User: The target is the bacterial UPF0102 protein SAMN02745220_03801.

Target sequence: MSDKRSVLGKAGETLAAEHLRQSGYTILERNYRSRSGEIDIIARQGKTLVFAEVKTRKSASFGSPSAAVTLKKQAQISRVAQEYLARENLFDKPARFDVVAVFAPDGRKPEIEIITNAFELHYSVAS

Starting minibinder: SEMALSLHFKVLYLVERAKDKELAKKGYKLIREGQENPEKSEEYYRKLREIIRELKRAVRRRAQ

Predicted structure:
Amino acid sequence: MSDKRSVLGKAGETLAAEHLRQSGYTILERNYRSRSGEIDIIARQGKTLVFAEVKTRKSASFGSPSAAVTLKKQAQISRVAQEYLARENLFDKPARFDVVAVFAPDGRKPEIEIITNAFELHYSVAS
Amino acid sequence: SEMALSLHFKVLYLVERAKDKELAKKGYKLIREGQENPEKSEEYYRKLREIIRELKRAVRRRAQ
């Protein structure tokens, strides 16, 4: 086994949180879980609540879209965010979804990009 | 905008609690309209706040 559930992923999330703090964000939660899924980082920038997905990659040259979050993941994050806002009674605060792209090539310093407003609210309409 | 997202979340939250299919359709339609139009007018925000009030009333009626 690996109790490092992905050493790269855990390291990427730590780097992302540190970078967000250096960029003026306040970290509120890391790895926030609910019955509907999880959000990597919940933060605040000024008055705005930020729900952030961390995407870690080793190669810039392979062109994986750094901002790409699948529609299924967008829906999961949206649902968990809704549950967080309800629990904390924060529906009256501005909110957005960010992606933190972590480029962590072997043997080099990581590079980190914050992509603000990376995707929109996604939800399923019950029939 | 960042306030629109918060209000959209509030609509979704209330739709689930009000359990009123007509209000739900109205709420979803307003969310779609906002997502399709990046610039949101004062009238759009007024409509959102109106549906939120209607949804809150429906939730209160269920609590009685």
């Amino acid at each position: 086994m690996s109790d490092k559930r992905s050493v790269l992923g855990k390291a990427g999330e730590t780097l992302a949180a540190e970078h967000l703090r250096q960029s003026g964000y306040t970290i509120l939660e890391r790895n926030y879980r609910s019955r509907s899924g999880e959000i990597d980082i919940i933060a605040r920038q000024g008055k705005t609540l930020v729900f952030a997905e961390v995407k870690t990659r080793k190669s810039a040259s392979f062109g994986s879209p750094s901002a790409a979050v699948t529609l299924k993941k967008q829906a999961q994050i949206s649902r968990v965010a809704q549950e967080y806002l309800a629990r904390e009674n924060l529906f009256d605060k501005p909110a957005r979804f960010d992606v933190v792209a972590v480029f962590a090539p072997d043997g080099r310093k990581p590079e980190i990009e914050i992509i603000t407003n990376a995707f929109e609210l996604h939800y399923s309409v019950a029939s | 905008s960042e306030m629109a997202l918060s209000l959209h979340f509030k609509v979704l939250y209330l739709v689930e609690r009000a359990k009123d299919k007509e209000l739900a359709k109205k709420g979803y339609k307003l969310i779609r309209e906002g997502q399709e139009n990046p610039e949101k007018s004062e009238e759009y925000y007024r409509k959102l706040r109106e549906i939120i009030r209607e949804l809150k009333r429906a939730v209160r009626r269920r609590a009685q």

Model: All structures and binding outcomes here are computed predictions, with no experimental test behind them.

User: What does S6A do in the binder's first helix?

Model: The modelled interaction stays about the same, so the starting design remains the incumbent, the best so far. S6 hydrogen-bonds to the backbone of target K93 and A95, whereas alanine only grazes target F91, K93 and P94. Those bonds appear dispensable.

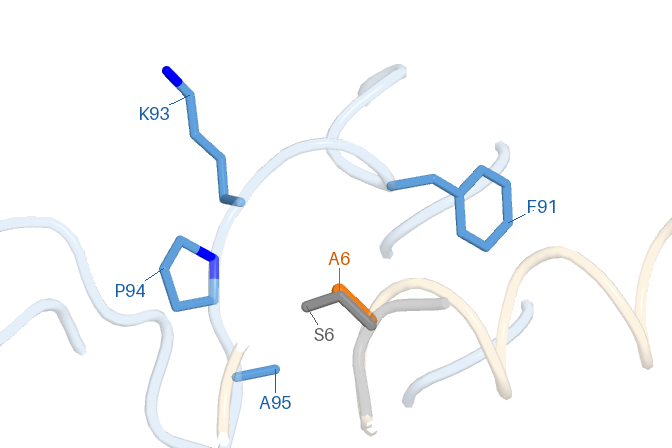
S6A beside target F91, K93, P94 and A95, with the old side chain gray, the new one orange and target residues blue. The close-ups each come from a single predicted structure, whose polar contacts are dashed; the text follows the consensus of the predictions, so the two can differ.

User: And L5P, next door?

Model: It is inferior by the score. L5 rests against target A95, R96, F97 and L121, while proline merely brushes A95 and L121. Binder E2 also loses its packing against target R96. Proline probably both covers less surface and distorts the helix.

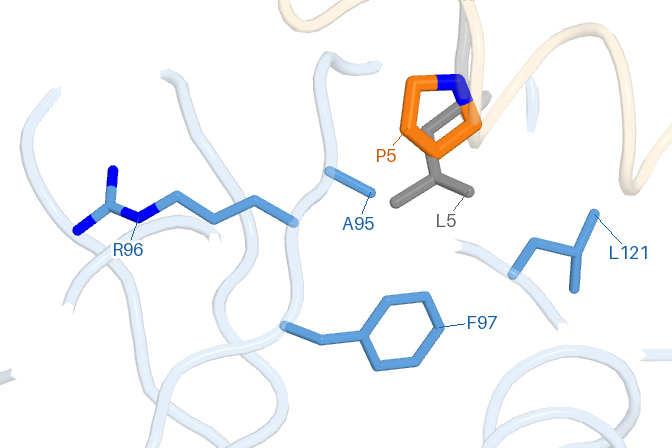
L5P with target A95, R96, F97 and L121.

User: What about S6F?

Model: The design is far less likely to bind, by the model. Where the serine version bonds to the target backbone, this one cannot be placed reliably. Since alanine is tolerated, the ring is probably too big for the space.

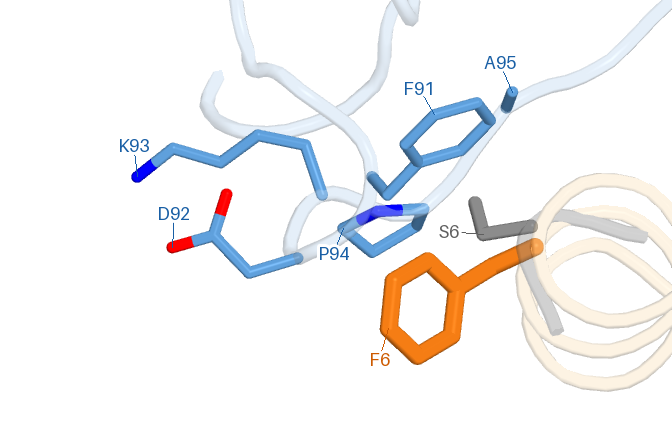
S6F with target F91 through A95.

User: How does I31W fare, in the second helix?

Model: The modelled interaction gets much weaker. I31 lies against target Y123, and with tryptophan the binder has no dependable docked position. The large indole may crowd that contact.

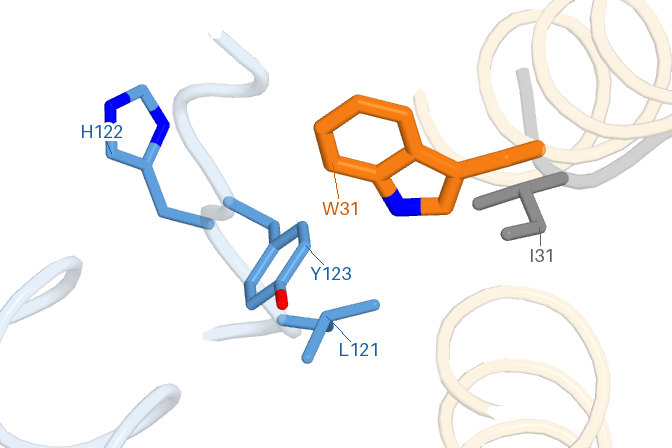
I31W near target L121, H122 and Y123.

User: And I31F?

Model: It is also far inferior by the score. Again the binder's placement is uncertain, so no new contacts can be described. Both results suggest that the space beside target Y123 suits a compact aliphatic group better than a ring.

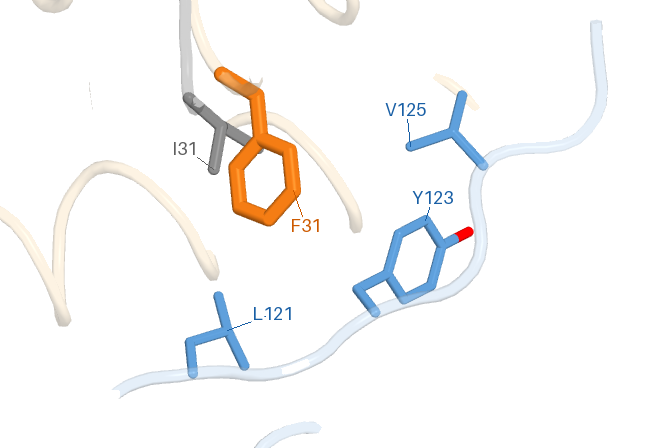
I31F near target L121, Y123 and V125.

User: The next step is M3Y, early in the first helix. What happens?

Model: By the model, binding becomes less likely. M3 touches target K93 and P94, but tyrosine finds no lasting contact, and binder S6 loses its hydrogen bond to target A95. Flexible methionine may follow this loop better than a rigid ring can.

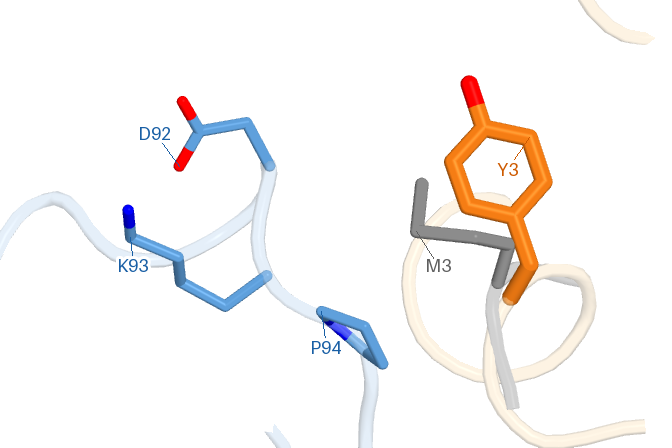
M3Y beside target D92, K93 and P94.

User: What does Y13F do, further along that helix?

Model: It is about level by the score and is not kept. Phenylalanine preserves tyrosine's contacts with target A86 and F91 and adds Q82, suggesting that the ring matters more than the hydroxyl.

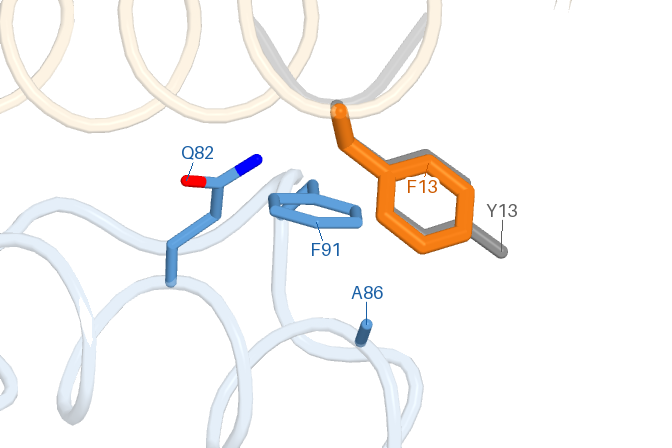
Y13F with target Q82, A86 and F91.

User: And the neighbouring L12F?

Model: The modelled interaction weakens. Both side chains meet target L121 and Y123, but binder S6 loses its bond to target A95, and binder Y28 loses contact with target V125. The extra bulk may shift the binder.

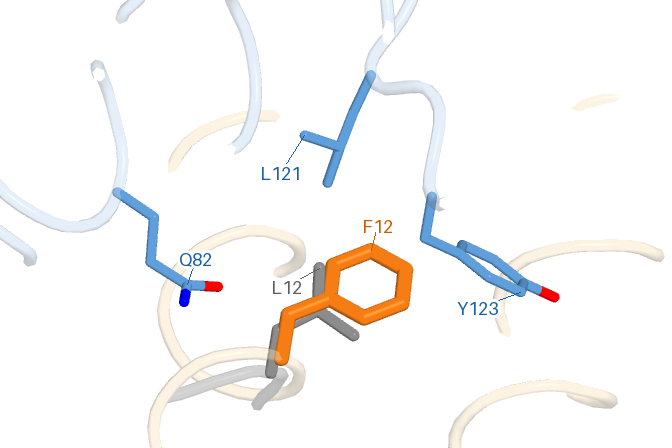
L12F with target Q82, L121 and Y123.

User: What comes of Q35Y, in the second helix?

Model: Binding is much less likely, by the model. Q35 hydrogen-bonds to the backbone of target L121, while the tyrosine version yields no trustworthy arrangement. A bulky ring probably cannot reproduce the fit of the slender amide.

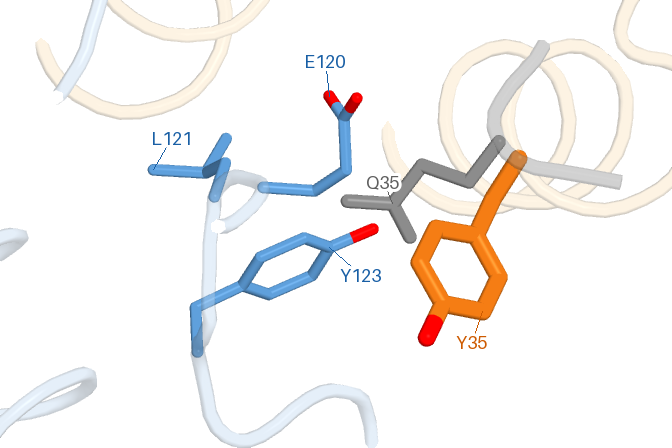
Q35Y near target E120, L121 and Y123.

User: How about H8Y, in the first helix?

Model: The modelled interaction is essentially unchanged, and the incumbent stays. Either ring leans on target L121, and a new contact between binder Q35 and target E120 brings no evident benefit.

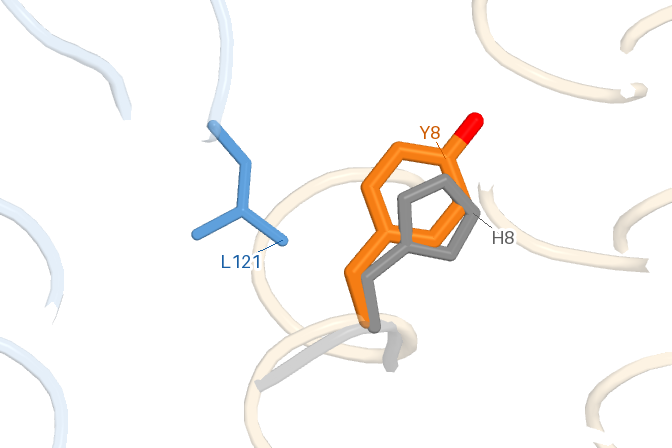
H8Y beside target L121.

User: What does K10H do on the same helix?

Model: The modelled interaction gets much stronger, and this design becomes the incumbent. Lysine and histidine both sit against target F91, so the contacts alone do not explain the gain. A compact, mostly neutral ring may suit that aromatic loop residue better than a flexible, charged chain.

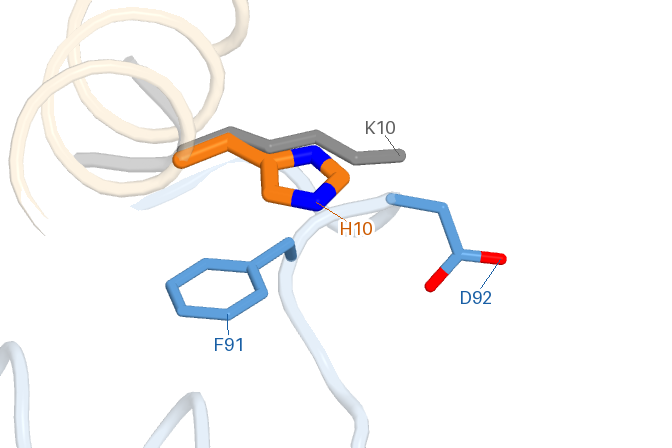
K10H beside target F91 and D92.

User: With H10 in place, what about E2V at the binder's tip?

Model: It is inferior by the score. Valine retains contact with target T48, P94, A95 and R96, including the backbone-to-backbone bond with A95. It gives up glutamate's hydrogen bond to T48 and salt bridge with R96, and binder M3 loses touch with target D92 and K93.

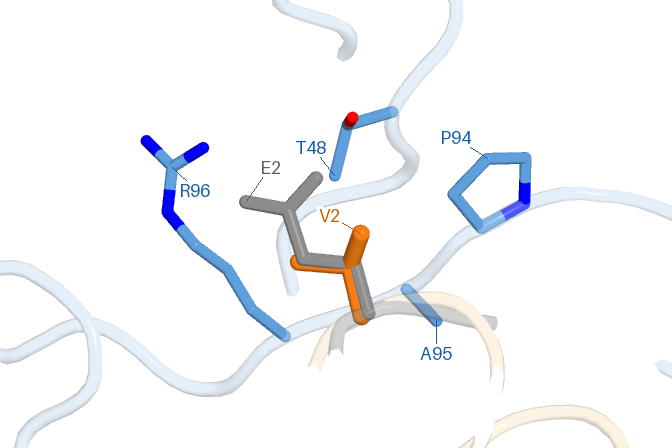
E2V with target T48, P94, A95 and R96.

User: And E36R, in the second helix?

Model: The design is about as likely to bind, by the model, so E36 stays. Neither side chain engages the target consistently, which probably explains why reversing the charge matters little.

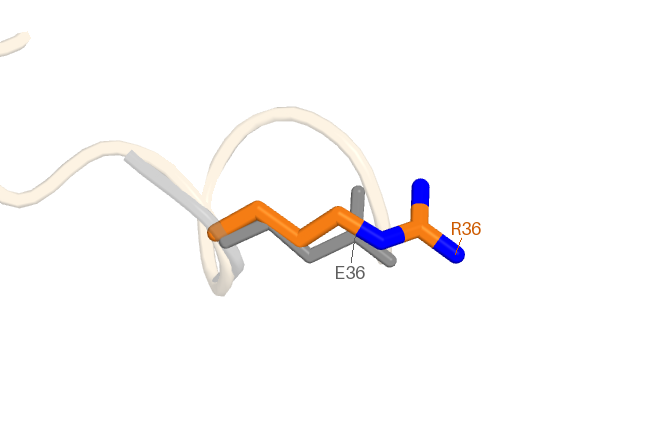
E36R, with no target residue close enough to draw.

User: What happens with H10Q?

Model: The modelled interaction is weaker than the incumbent's. Glutamine still reaches target F91, as histidine does. Histidine's advantage over both lysine and glutamine suggests that its ring helps, beyond simply removing a charge.

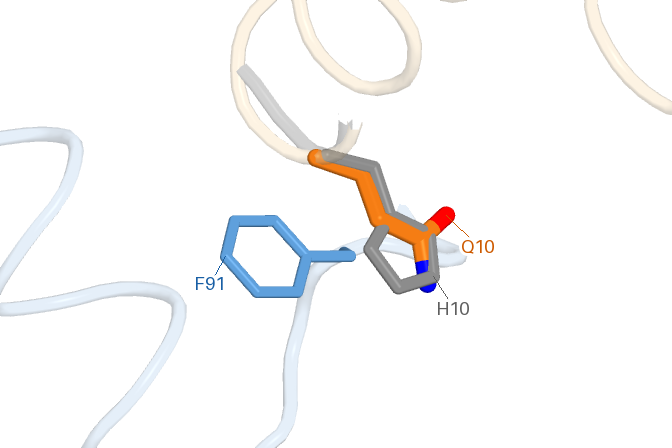
H10Q beside target F91.

User: How does E2F compare?

Model: By the score it roughly ties, and E2 is retained. Phenylalanine loses glutamate's side-chain hydrogen bond and salt bridge, but keeps the backbone bond to target A95 and packing with T48, P94, A95 and R96. It also reaches target N117. Its broader surface may compensate in a way valine's cannot.

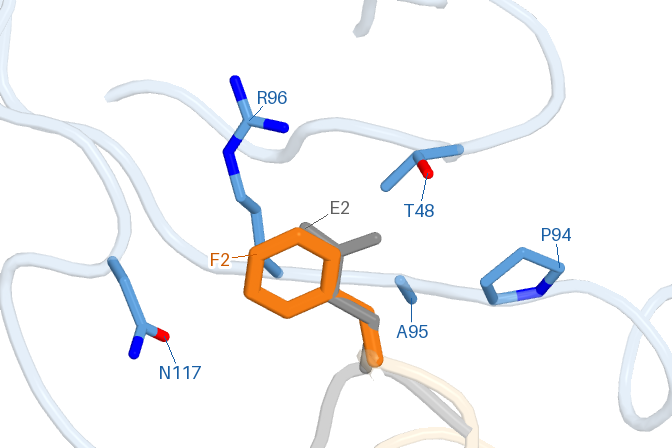
E2F with target T48, P94, A95, R96 and N117.

User: And M3F?

Model: This edit makes binding less likely, by the model. In the incumbent, M3 spans target D92, K93 and P94, whereas phenylalanine meets only P94. As with tyrosine, a stiff ring seems poorly matched to this loop.

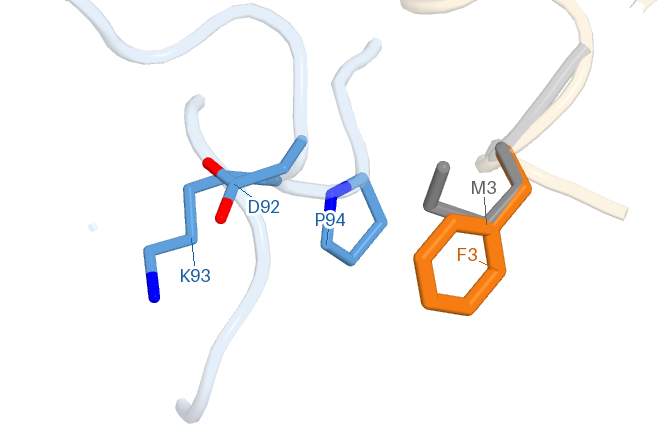
M3F beside target D92, K93 and P94.

User: What does F9L do, in the middle of the first helix?

Model: It is far superior by the score and joins H10 in the new incumbent. F9 contacts target S78, A81, Q82, L85, F91, F97 and L121. Leucine keeps just S78, Q82 and L85 on the target helix, while the backbone of binder Y13 gains a hydrogen bond to target Q82. The smaller hydrophobic group may let the helices settle together better, despite touching less.

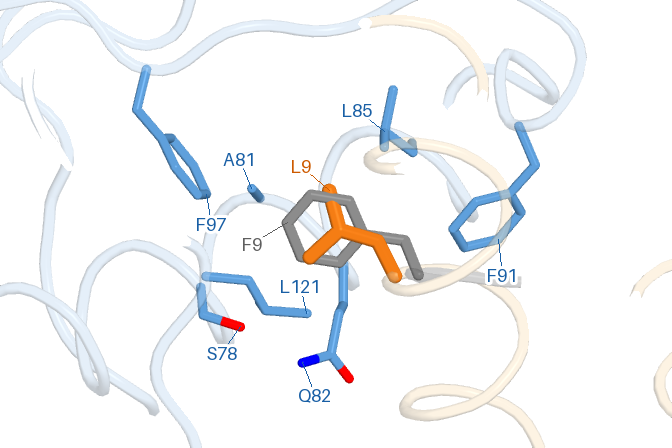
F9L among target S78, A81, Q82, L85, F91, F97 and L121.

User: What about L12Y on that design?

Model: The modelled interaction gets weaker, so L12 stays. Tyrosine keeps target L121 and Y123 and adds V125. Binder L9 gains contact with target L121 and a backbone bond to target Q82, and binder E16 hydrogen-bonds to target Y123. However, binder L9 leaves target S78, binder Y13 loses its bond to target Q82, and binder Y28 parts from target Y123. As with L12F, a ring here seems to disturb the surrounding fit.

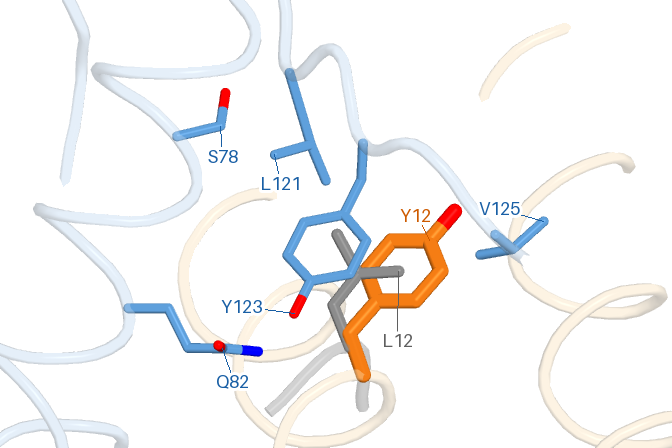
L12Y with target S78, Q82, L121, Y123 and V125.

User: Which design is best overall?

Model: The one carrying K10H and F9L. By the model, it is far more likely to bind than the start, and its interface is predicted with confidence.

Final sequence: SEMALSLHLHVLYLVERAKDKELAKKGYKLIREGQENPEKSEEYYRKLREIIRELKRAVRRRAQ

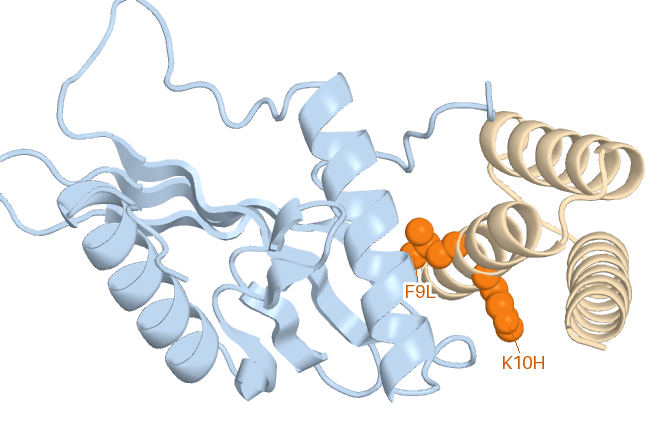
The whole final complex, with the target pale blue, the binder pale orange and the side chains changed by F9L and K10H as orange spheres.

User: What does this target want from a binder?

Model: The predictions favor a first helix that carries most of the interface with moderately sized side chains. The clearest preferences are leucine at binder position 9, against target S78, Q82 and L85, and histidine at 10, against target F91. Around them, they favor flexible methionine at 3 along the target's D92 to P94 loop, leucine at 5 against its A95 to F97 strand, and a small residue at 6. Near target L121 and Y123, they favor aliphatic side chains at binder positions 12 and 31, and glutamine at 35 to bond with the target backbone.

There is some freedom elsewhere in the binder: glutamate or phenylalanine at 2, histidine or tyrosine at 8, tyrosine or phenylalanine at 13, and either charge at 36 fare about equally where tried. The predictions argue against valine at 2, proline at 5, and the bulky aromatics tried at 3, 6, 12, 31 and 35, most strongly at 6, 31 and 35.